# What Makes a Better Binder for a Planctomycetota Transcriptional Repressor

Target, a transcriptional repressor from Planctomycetota (possibly one domain of it): MVNNDLKAKAEKILKTAGFNSTKAQIFILQELLKAGKPLSREELAARLGEKCPDKVTVYRIMERFCAGNLVHKVYLSNRAWNYELAHHCDEKQCHPHFTCNNCGETFCLTGLFLPMVKGLKKGFVVQRQQVRIEGLCPACS

Starting binder, an 87-residue miniprotein: NSVEFDPEQGFLRVVRPPPAGPEDLEGRLRDLREMERIRLELLAQAKDDDERLMIEQELNIIRVLRFQLMLQGEFGPSRVEVTVEIQ

Predicted structure:
């Protein structure tokens, strides 16, 4: 069920962006959607398994996705370029999302920023920070 | 109003309920900026890792409070949840 929804979502994203929706492009985009976090080429290949295209094809697809603004490259502490869907901001944090408790509308608060949490116990590494907000939007308050 | 750390599920969750109606948002924001400034100075002078950890945790709380007050100015009292995915 969820995998079928991801395939349809990936196909729609590719079509809207003007791509031909090859099997390889769909498989790659599905894994990026499932991951919800940046992936290196090695991690992406591992997730794809036997469905993984050859290295040149993967490289070309990722470059086209970056040029089409579907994917962003980020340089992470693993000393490698990682890839994530473009609407994730830089680093490890997306913009805050506000949901109105009355109307259910979601607002992307791109002008607000919360610094990354620090001071975690030794050995813990922050992967991603997400800020969720609930309240009444101006129209419902 | 609470901070939860759940290493078994691999995340840190900070939940702040809507604050009681503010009488002086600007004054409260000024106070929080001063508290942050002081902690940054103490952090620069911290002598061991335990002291650094404590100050950084205080800074996390101060920064979430500032963020919540800024939201209150734009969207009214709001519940804030910060989730940090950890490994």
């Amino acid at each position: 069920m969820v995998n079928n929804d991801l395939k349809a979502k990936a196909e729609k994203i590719l079509k809207t962006a003007g791509f031909n929706s090859t099997k390889a492009q769909i498989f790659i985009l599905q894994e990026l959607l499932k991951a919800g976090k940046p992936l290196s080429r090695e991690e992406l290949a591992a997730r794809l398994g036997e469905k993984c295209p050859d290295k040149v094809t993967v490289y070309r697809i990722m470059e086209r996705f970056c040029a089409g603004n579907l994917v962003h490259k980020v340089y992470l502490s693993n000393r490698a370029w990682n890839y994530e869907l473009a609407h994730h901001c830089d680093e490890k944090q997306c913009h805050p999302h506000f949901t109105c408790n009355n109307c259910g509308e979601t607002f992307c608060l791109t002008g607000l920023f919360l610094p990354m949490v620090k001071g975690l116990k030794k050995g813990f590494v922050v992967q991603r920070q997400q800020v969720r907000i609930e309240g009444l939007c101006p129209a419902c308050s | 109003n609470s901070v939860e750390f759940d290493p078994e599920q691999g995340f840190l969750r900070v939940v702040r309920p809507p604050p009681a109606g503010p009488e002086d948002l600007e004054g409260r924001l000024r106070d929080l900026r001063e508290m942050e400034r002081i902690r940054l100075e103490l952090l620069a002078q911290a002598k061991d890792d335990d002291e650094r950890l404590m100050i950084e945790q205080e800074l996390n709380i101060i920064r979430v409070l500032r963020f919540q007050l800024m939201l209150q100015g734009e969207f009214g009292p709001s519940r804030v949840e910060v989730t940090v995915e950890i490994q």

The site on the target combines a strand, Val125 to Gly135, with loops from Leu109 to Phe124, plus Phe98 and Pro138. Greasy residues such as Leu112, Leu114 and Ile133 sit beside charged ones: Lys118, Arg128, Arg132 and Glu134. In the starting design, the binder's strand 3 pairs with the target's strand, while its helix 2 lies across the loops and the greasy patch.

Every structure and every change in binding described here comes from a computer model; none has been measured.

## Strand 3 and the neighboring loop

The first step makes three substitutions in the starting design, which serves as the current lead: P7R in a loop, Q57Y on helix 2 and E85Q on strand 3. The binder's Pro7 has no steady contact. Its Gln57 side chain hydrogen-bonds to the backbone of the target's Gly119, and its Glu85 pairs backbone to backbone with the target's Gln127 and Arg128 while lying against both. Can the interface absorb all three?

Result: The trio is predicted to be very harmful, so the starting design remains the current lead. The model cannot place this variant reliably, which leaves no new contacts to read. E85Q removes a negative charge near the target's Arg128, a possible cost, but the three effects cannot be separated.

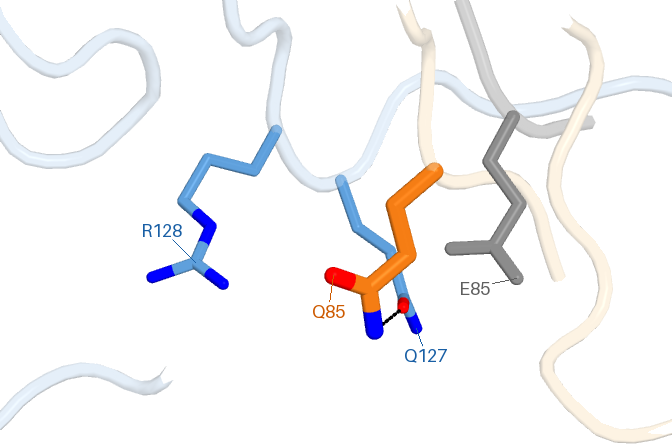
Close-up of E85Q, with the old side chain gray, the new one orange and the target's Gln127 and Arg128 blue. Each close-up shows one of several predicted models, with close polar atoms joined by dashes; the text goes by what most predictions agree on, which may be fewer bonds.

What if strand 3 changes at two adjacent positions, V84I and E85T? The binder's Val84 packs against the target's Val117 and Val126; Glu85 has the contacts just described.

Result: Predicted affinity is lower, and the current lead stands. Ile84 keeps both valine contacts. Thr85 keeps the backbone pairing but no longer lies against the target's Gln127 and Arg128, probably because it is shorter. It also lacks the charge, though V84I may share the blame.

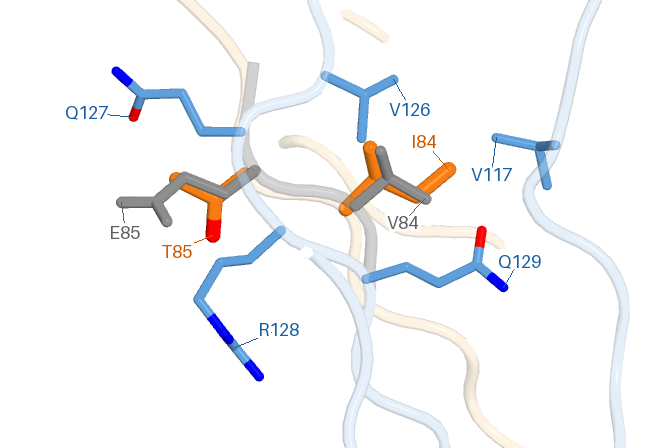
Close-up of E85T and V84I, with the target's Val117, Val126, Gln127, Arg128 and Gln129.

## The helices and their greasy contacts

Does L25I matter on helix 1, where the binder's Leu25 has no steady contact with the target?

Result: This substitution is predicted to be harmless, with no real change in rank, and it is not carried forward. Ile25 makes no steady contact either. The likely reason is simple: one greasy residue replaces another of the same size, away from the target.

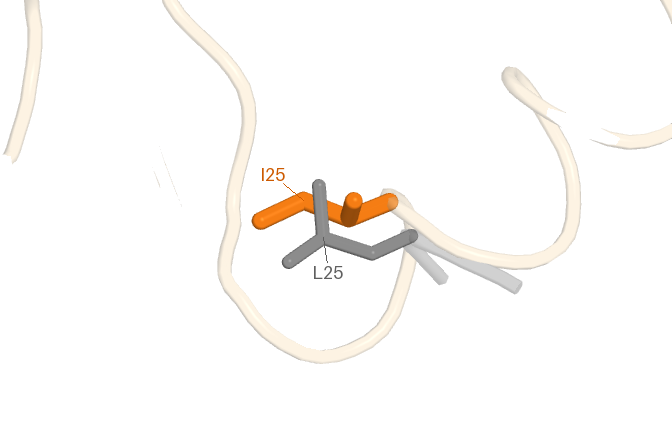
Close-up of L25I, the old binder laid onto the new pose; no target residue is close enough to be drawn.

The next step alters three greasy residues on helix 2: L53S, F67V and F75Y. The binder's Leu53 packs on the target's Gly119 and Leu120. Phe67 sits among Pro96, Leu112, Phe113, Leu114, Val131 and Ile133, and Phe75 meets Phe98, Leu109 and Pro138. How much change does this face tolerate?

Result: The variant is far less likely to bind, by the model, and the current lead is kept. No trustworthy placement emerges. L53S and F75Y each add a polar hydroxyl to a greasy contact, which may hurt, but the step cannot show which substitution matters.

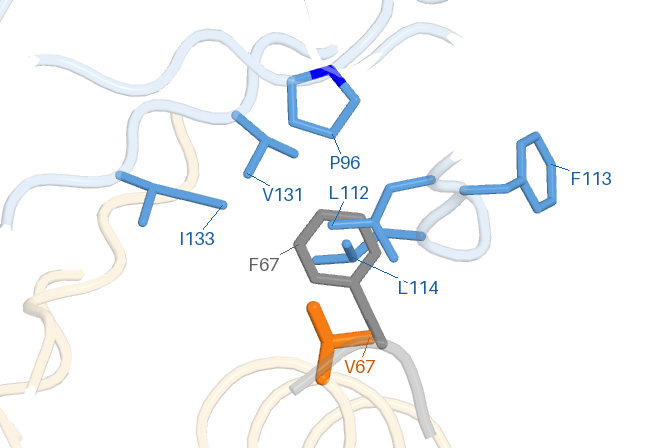
Close-up of F67V, with the target's Pro96, Leu112, Phe113, Leu114, Val131 and Ile133.

Could greasier chemistry suit the target's Lys118 loop? This step pairs L12A on strand 2 with E56I on helix 2. The binder's Leu12 only grazes the target's Leu120, whereas Glu56 packs on Lys118 and Gly119 and its side chain hydrogen-bonds to the backbone of Gly119.

Result: The pair is expected to hurt badly, and neither substitution is kept. The model offers no dependable pose. Ile56 cannot form that side-chain hydrogen bond and has no charge to offer Lys118, a plausible cause, although L12A is not cleared.

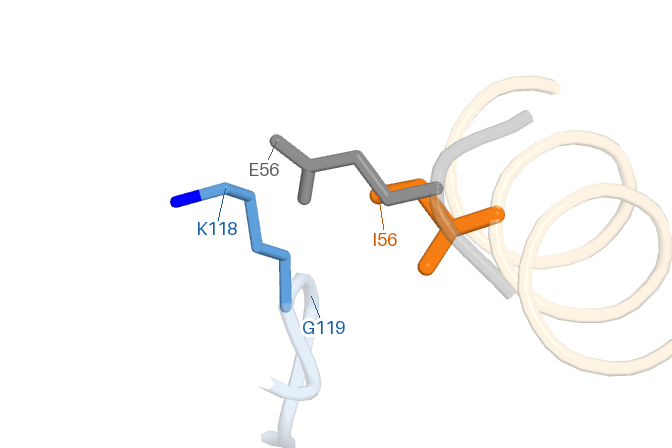
Close-up of E56I, with the target's Lys118 and Gly119.

## Strand 3 facing Arg132, and the far surface

What does reversing a charge do? E81K is made alone on strand 3. The binder's Glu81 pairs backbone to backbone with the target's Arg132, packs on it and forms a salt bridge with it.

Result: E81K ranks far worse, leaving the current lead unchanged. The variant has no reliable pose, but the loss belongs to this single substitution. A positive lysine in place of glutamate would probably repel the target's Arg132.

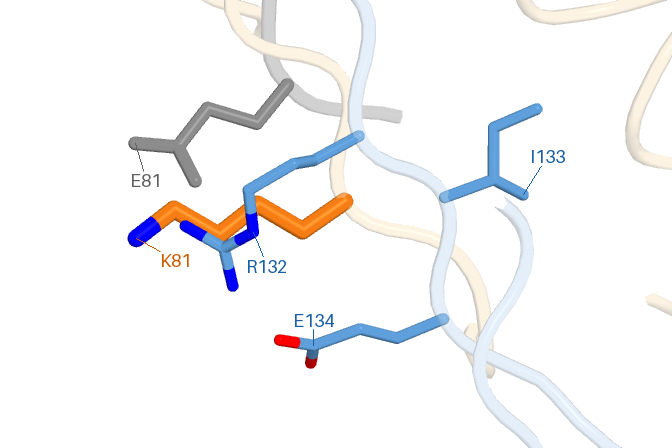
Close-up of E81K, the variant laid onto the earlier design's pose, with the target's Arg132, Ile133 and Glu134.

Do Q9N, in a loop, and F11Y, on strand 2, register at all? Neither the binder's Gln9 nor its Phe11 has a steady contact with the target.

Result: Together they are predicted to be harmless, roughly level with the current lead, which does not change. Asn9 and Tyr11 also lack steady target contacts, which likely explains the small effect.

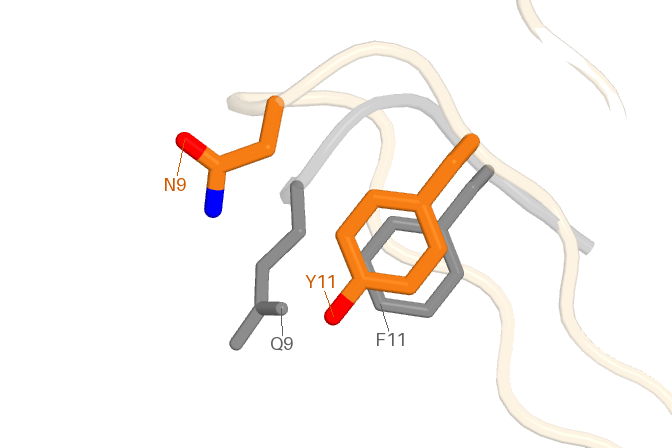
Close-up of Q9N and F11Y; no target residue is close enough to be drawn.

## Helix 2 against the greasy patch

Is a smaller side chain acceptable where the binder's Leu71 packs on the target's Ile133? The step is L71V, alone.

Result: L71V is predicted to be helpful and becomes the current lead. Val71 still packs on the target's Ile133. Elsewhere, the binder's Ile86 gains contact with Leu120, while Glu81 no longer packs on Arg132. These shifts do not clearly explain the improvement.

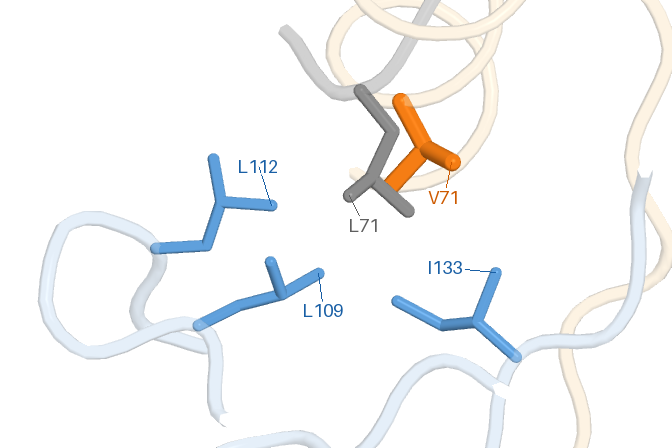
Close-up of L71V, with the target's Leu109, Leu112 and Ile133.

With L71V in place, what happens when helix 2 takes L53E, N60D and F67L? The binder's Leu53 packs on the target's Gly119. Asn60 packs on Val117 and its side chain hydrogen-bonds to the backbone of Lys118; Phe67 keeps its six greasy neighbors.

Result: The combination ranks far worse, and the L71V design stays in front. Again the model gives no confident placement. L53E puts a charge where a greasy residue sat, which may be costly, but the other two substitutions remain possible causes.

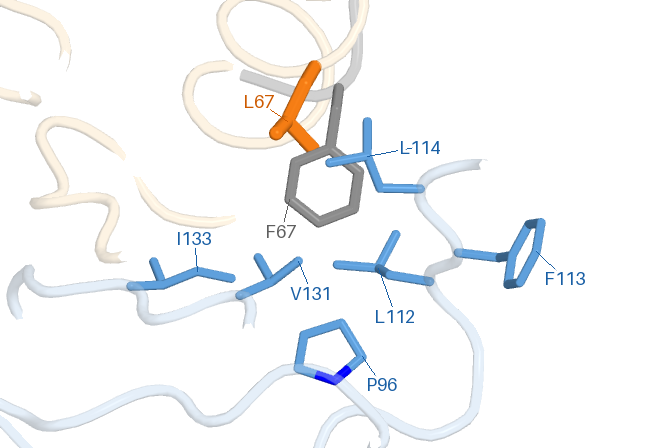
Close-up of F67L, the variant laid onto the earlier design's pose, with the target's Pro96, Leu112, Phe113, Leu114, Val131 and Ile133.

Does the binder need the large ring of Phe67? F67V now tests that by itself, against the same six target residues.

Result: It is predicted to be harmless, neither gaining nor losing noticeably, and is not carried forward. Val67 packs only on the target's Leu114. However, the binder's Met70 now reaches Leu112 and Val71 reaches Phe98, so neighbors may make up for the smaller side chain.

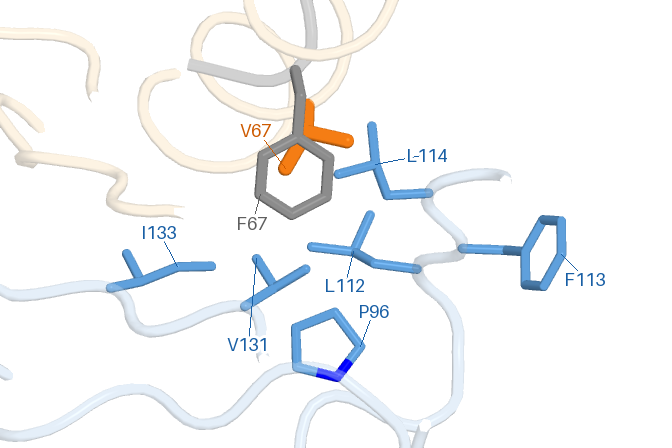
Close-up of F67V, alone on the L71V design, with the target's Pro96, Leu112, Phe113, Leu114, Val131 and Ile133.

## Strand 2 and the Arg132 region

Can strand 2 contribute more through L12F? In the current lead, the binder's Leu12 just grazes the target's Val117.

Result: L12F ranks about level, so Leu12 stays. The larger Phe12 does pack on the target's Val117, but the added contact brings no predicted gain, and the contacts do not show why.

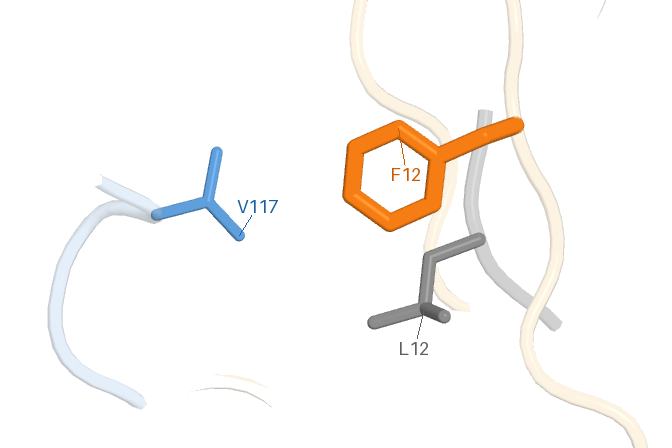
Close-up of L12F, with the target's Val117.

What if F67V is joined by T83E on strand 3? Phe67 has its usual six greasy neighbors, and the binder's Thr83 pairs backbone to backbone with the target's Gln130.

Result: The pair is predicted to be harmless, with no clear change, and the current lead holds. Glu83 keeps the backbone pairing and adds a salt bridge with the target's Arg132, as opposite charges allow. Val67 again packs only on Leu114. The new salt bridge does not lift this combination.

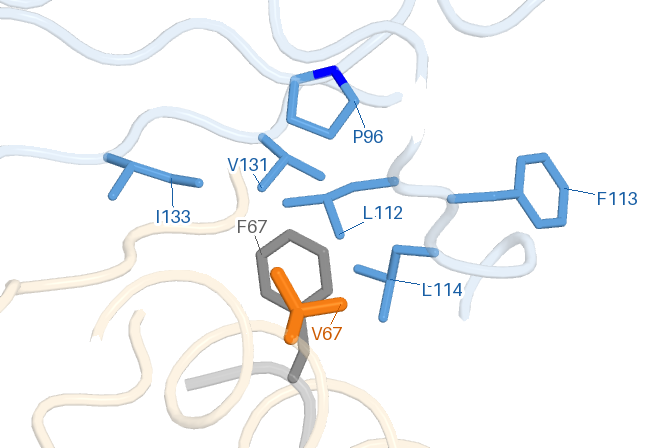
Close-up of F67V, made together with T83E, with the target's Pro96, Leu112, Phe113, Leu114, Val131 and Ile133.

How does T83E fare beside R16L, on strand 2, and G21D, in a loop? The binder's Arg16 and Gly21 have no steady target contact, and Thr83 pairs with Gln130 as before.

Result: This trio ranks better. All three substitutions join L71V in the current lead. Leu16 and Asp21 still lack steady contacts, while Glu83 again forms its salt bridge with the target's Arg132. That attraction may help, but it gave no gain in the previous step, so the credit stays shared.

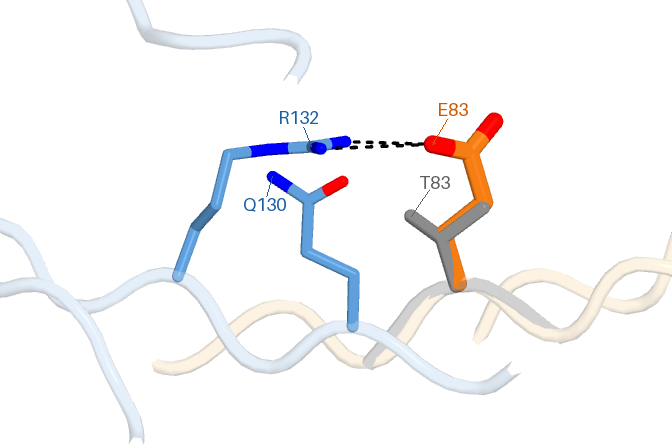
Close-up of T83E, with the target's Gln130 and Arg132.

## The Gly119 loop and the end of strand 3

Three substitutions come next: E56K and E74D on helix 2, and Q87H on strand 3. The binder's Glu56 packs on the target's Lys118 and Gly119 and hydrogen-bonds to the latter's backbone. Glu74 has no steady contact, and Gln87 pairs backbone to backbone with Val125. Is a positive charge workable here?

Result: The set is predicted to be severely harmful, and the current lead survives intact. Lys56 loses steady contact with the target, plausibly because Lys118 repels it. Asp74 merely grazes Pro138, and His87 keeps its backbone pairing. E56K is a reasonable suspect, not a proven one.

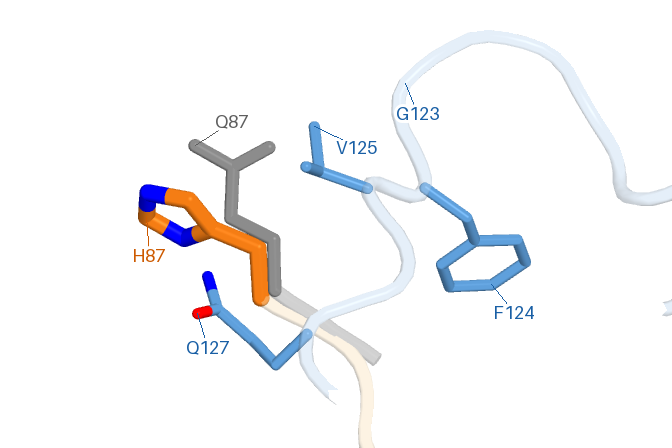
Close-up of Q87H, with the target's Gly123, Phe124, Val125 and Gln127.

Would a bulkier ring help at the binder's Leu53, which packs on the target's Gly119 and Leu120? The step is L53W.

Result: L53W is predicted to be harmless but no improvement, so Leu53 remains. Trp53 covers the target's Gly119, Leu120 and Lys121. Meanwhile, the binder's Glu56 loses its packing on Lys118 and its hydrogen bond to Gly119, which may cancel the benefit of added size.

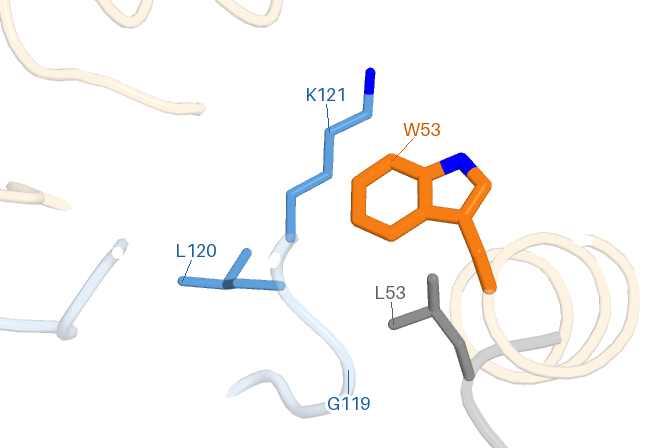
Close-up of L53W, with the target's Gly119, Leu120 and Lys121.

F67V returns, this time with L12M. The binder's Leu12 grazes the target's Leu120, and Phe67 touches the same six residues as before. Does the new partner, on the updated lead, alter the picture?

Result: Predicted affinity is higher, and both substitutions enter the current lead. Met12 still only grazes Leu120, and Val67 packs on Leu114 alone. The binder's Val71 reaches Phe98 and Val80 reaches Ile133, so neighbors may again cover for the smaller Val67. Which substitution brings the gain is unresolved.

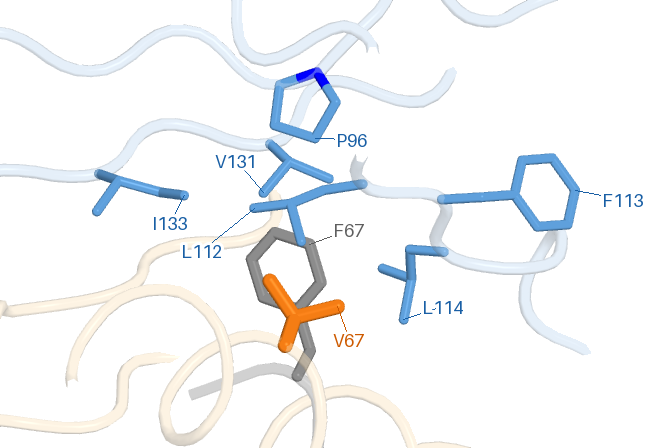
Close-up of F67V, made together with L12M, with the target's Pro96, Leu112, Phe113, Leu114, Val131 and Ile133.

## The ends of strand 3 and the tail of helix 2

Can strand 3 do without two of its charges? R79Q and E85L test this together. The binder's Arg79 pairs with the target's Glu134 through both backbone and salt bridge; Glu85 pairs with the backbone of Gln127 and Arg128 and packs on both.

Result: The variant is less likely to bind, by the model, and is set aside. Both backbone pairings persist, but Gln79 has no salt bridge with Glu134, and Leu85 packs only on Arg128. Lost charge attraction is a likely reason, though the two effects are not separated.

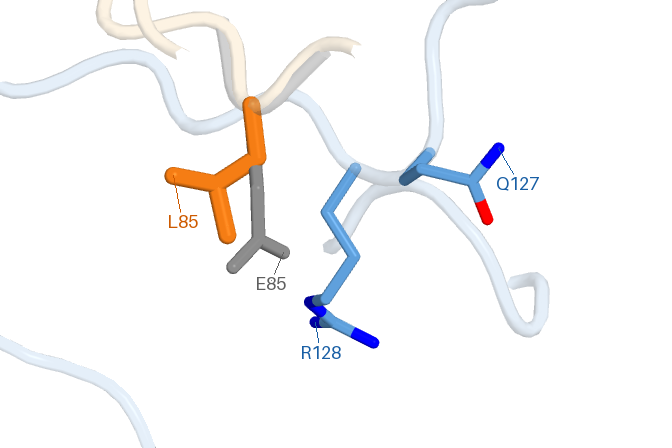
Close-up of E85L, with the target's Gln127 and Arg128.

Does L25I behave differently on this newer lead? The binder's Leu25 still has no steady target contact.

Result: Once more it is predicted to be harmless, about even, and the current lead is unchanged. Ile25 remains without steady contact, consistent with a position that has little direct say in binding.

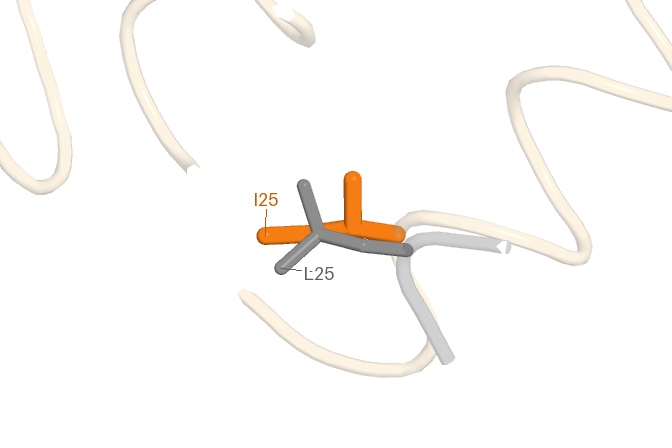
Close-up of L25I on the newer lead; no target residue is close enough to be drawn.

Finally, what do F75L on helix 2 and I86Y on strand 3 do together? The binder's Phe75 packs on the target's Phe98, Leu109, Cys137 and Pro138, while Ile86 lightly touches residues from Leu120 to Gln127.

Result: The pair is expected to hurt, and the current lead is retained. Leu75 keeps only Phe98 and Pro138, probably because it is smaller than phenylalanine. Tyr86 packs on Leu120 and Phe124, yet this does not rescue the variant; I86Y could even contribute to the loss.

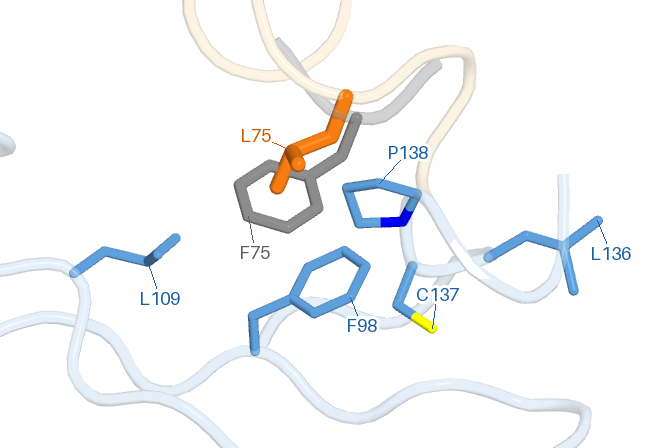
Close-up of F75L, with the target's Phe98, Leu109, Leu136, Cys137 and Pro138.

## The final design

The best design overall is the lead that carries L12M, R16L, G21D, F67V, L71V and T83E. It ranks far better than the starting design, by the model.

Final binder: NSVEFDPEQGFMRVVLPPPADPEDLEGRLRDLREMERIRLELLAQAKDDDERLMIEQELNIIRVLRVQLMVQGEFGPSRVEVEVEIQ

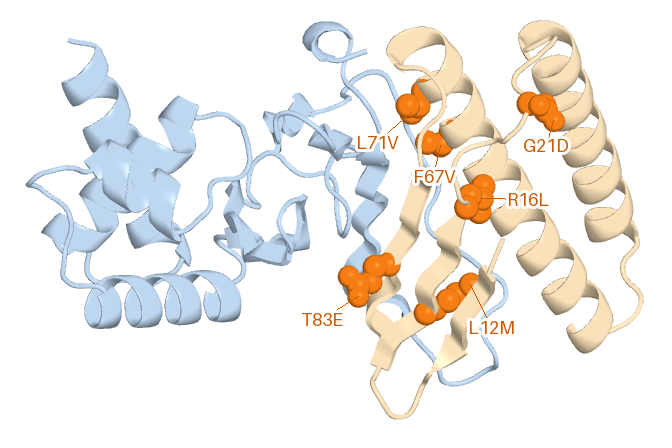
The whole final complex, target pale blue and binder pale orange, with the side chains that differ from the start as orange spheres.

## What this target wants from a binder

The predictions favor a strand that pairs with the target's Val125 to Glu134 and carries charges opposite to those it faces. The clearest case is position 81, where glutamate meets the target's Arg132 and lysine alone is strongly unfavorable. Glutamate at 83 adds a second salt bridge to Arg132, with a benefit that depends on the company it keeps or is not its own. Glutamate at 85 also looks worth keeping: glutamine, threonine and leucine all appear in weaker variants, though never alone. The same caution applies to arginine at 79, opposite the target's Glu134.

On helix 2, the predictions favor glutamate at 56, beside the target's Lys118 and Gly119; isoleucine and lysine both appear in much weaker combinations. Position 53 accepts leucine or tryptophan, while serine and glutamate occur only in failing sets. Valine is favored over leucine at 71 and is tolerated at 67, so a large ring is not essential there. Phenylalanine at 75 seems the safer choice, since tyrosine and leucine both arrive with losses.

What to avoid, then, is positive charge facing Arg132 and, more tentatively, near Lys118, along with polar or charged groups at position 53. Positions away from the target, such as 25, change little when one greasy residue replaces another.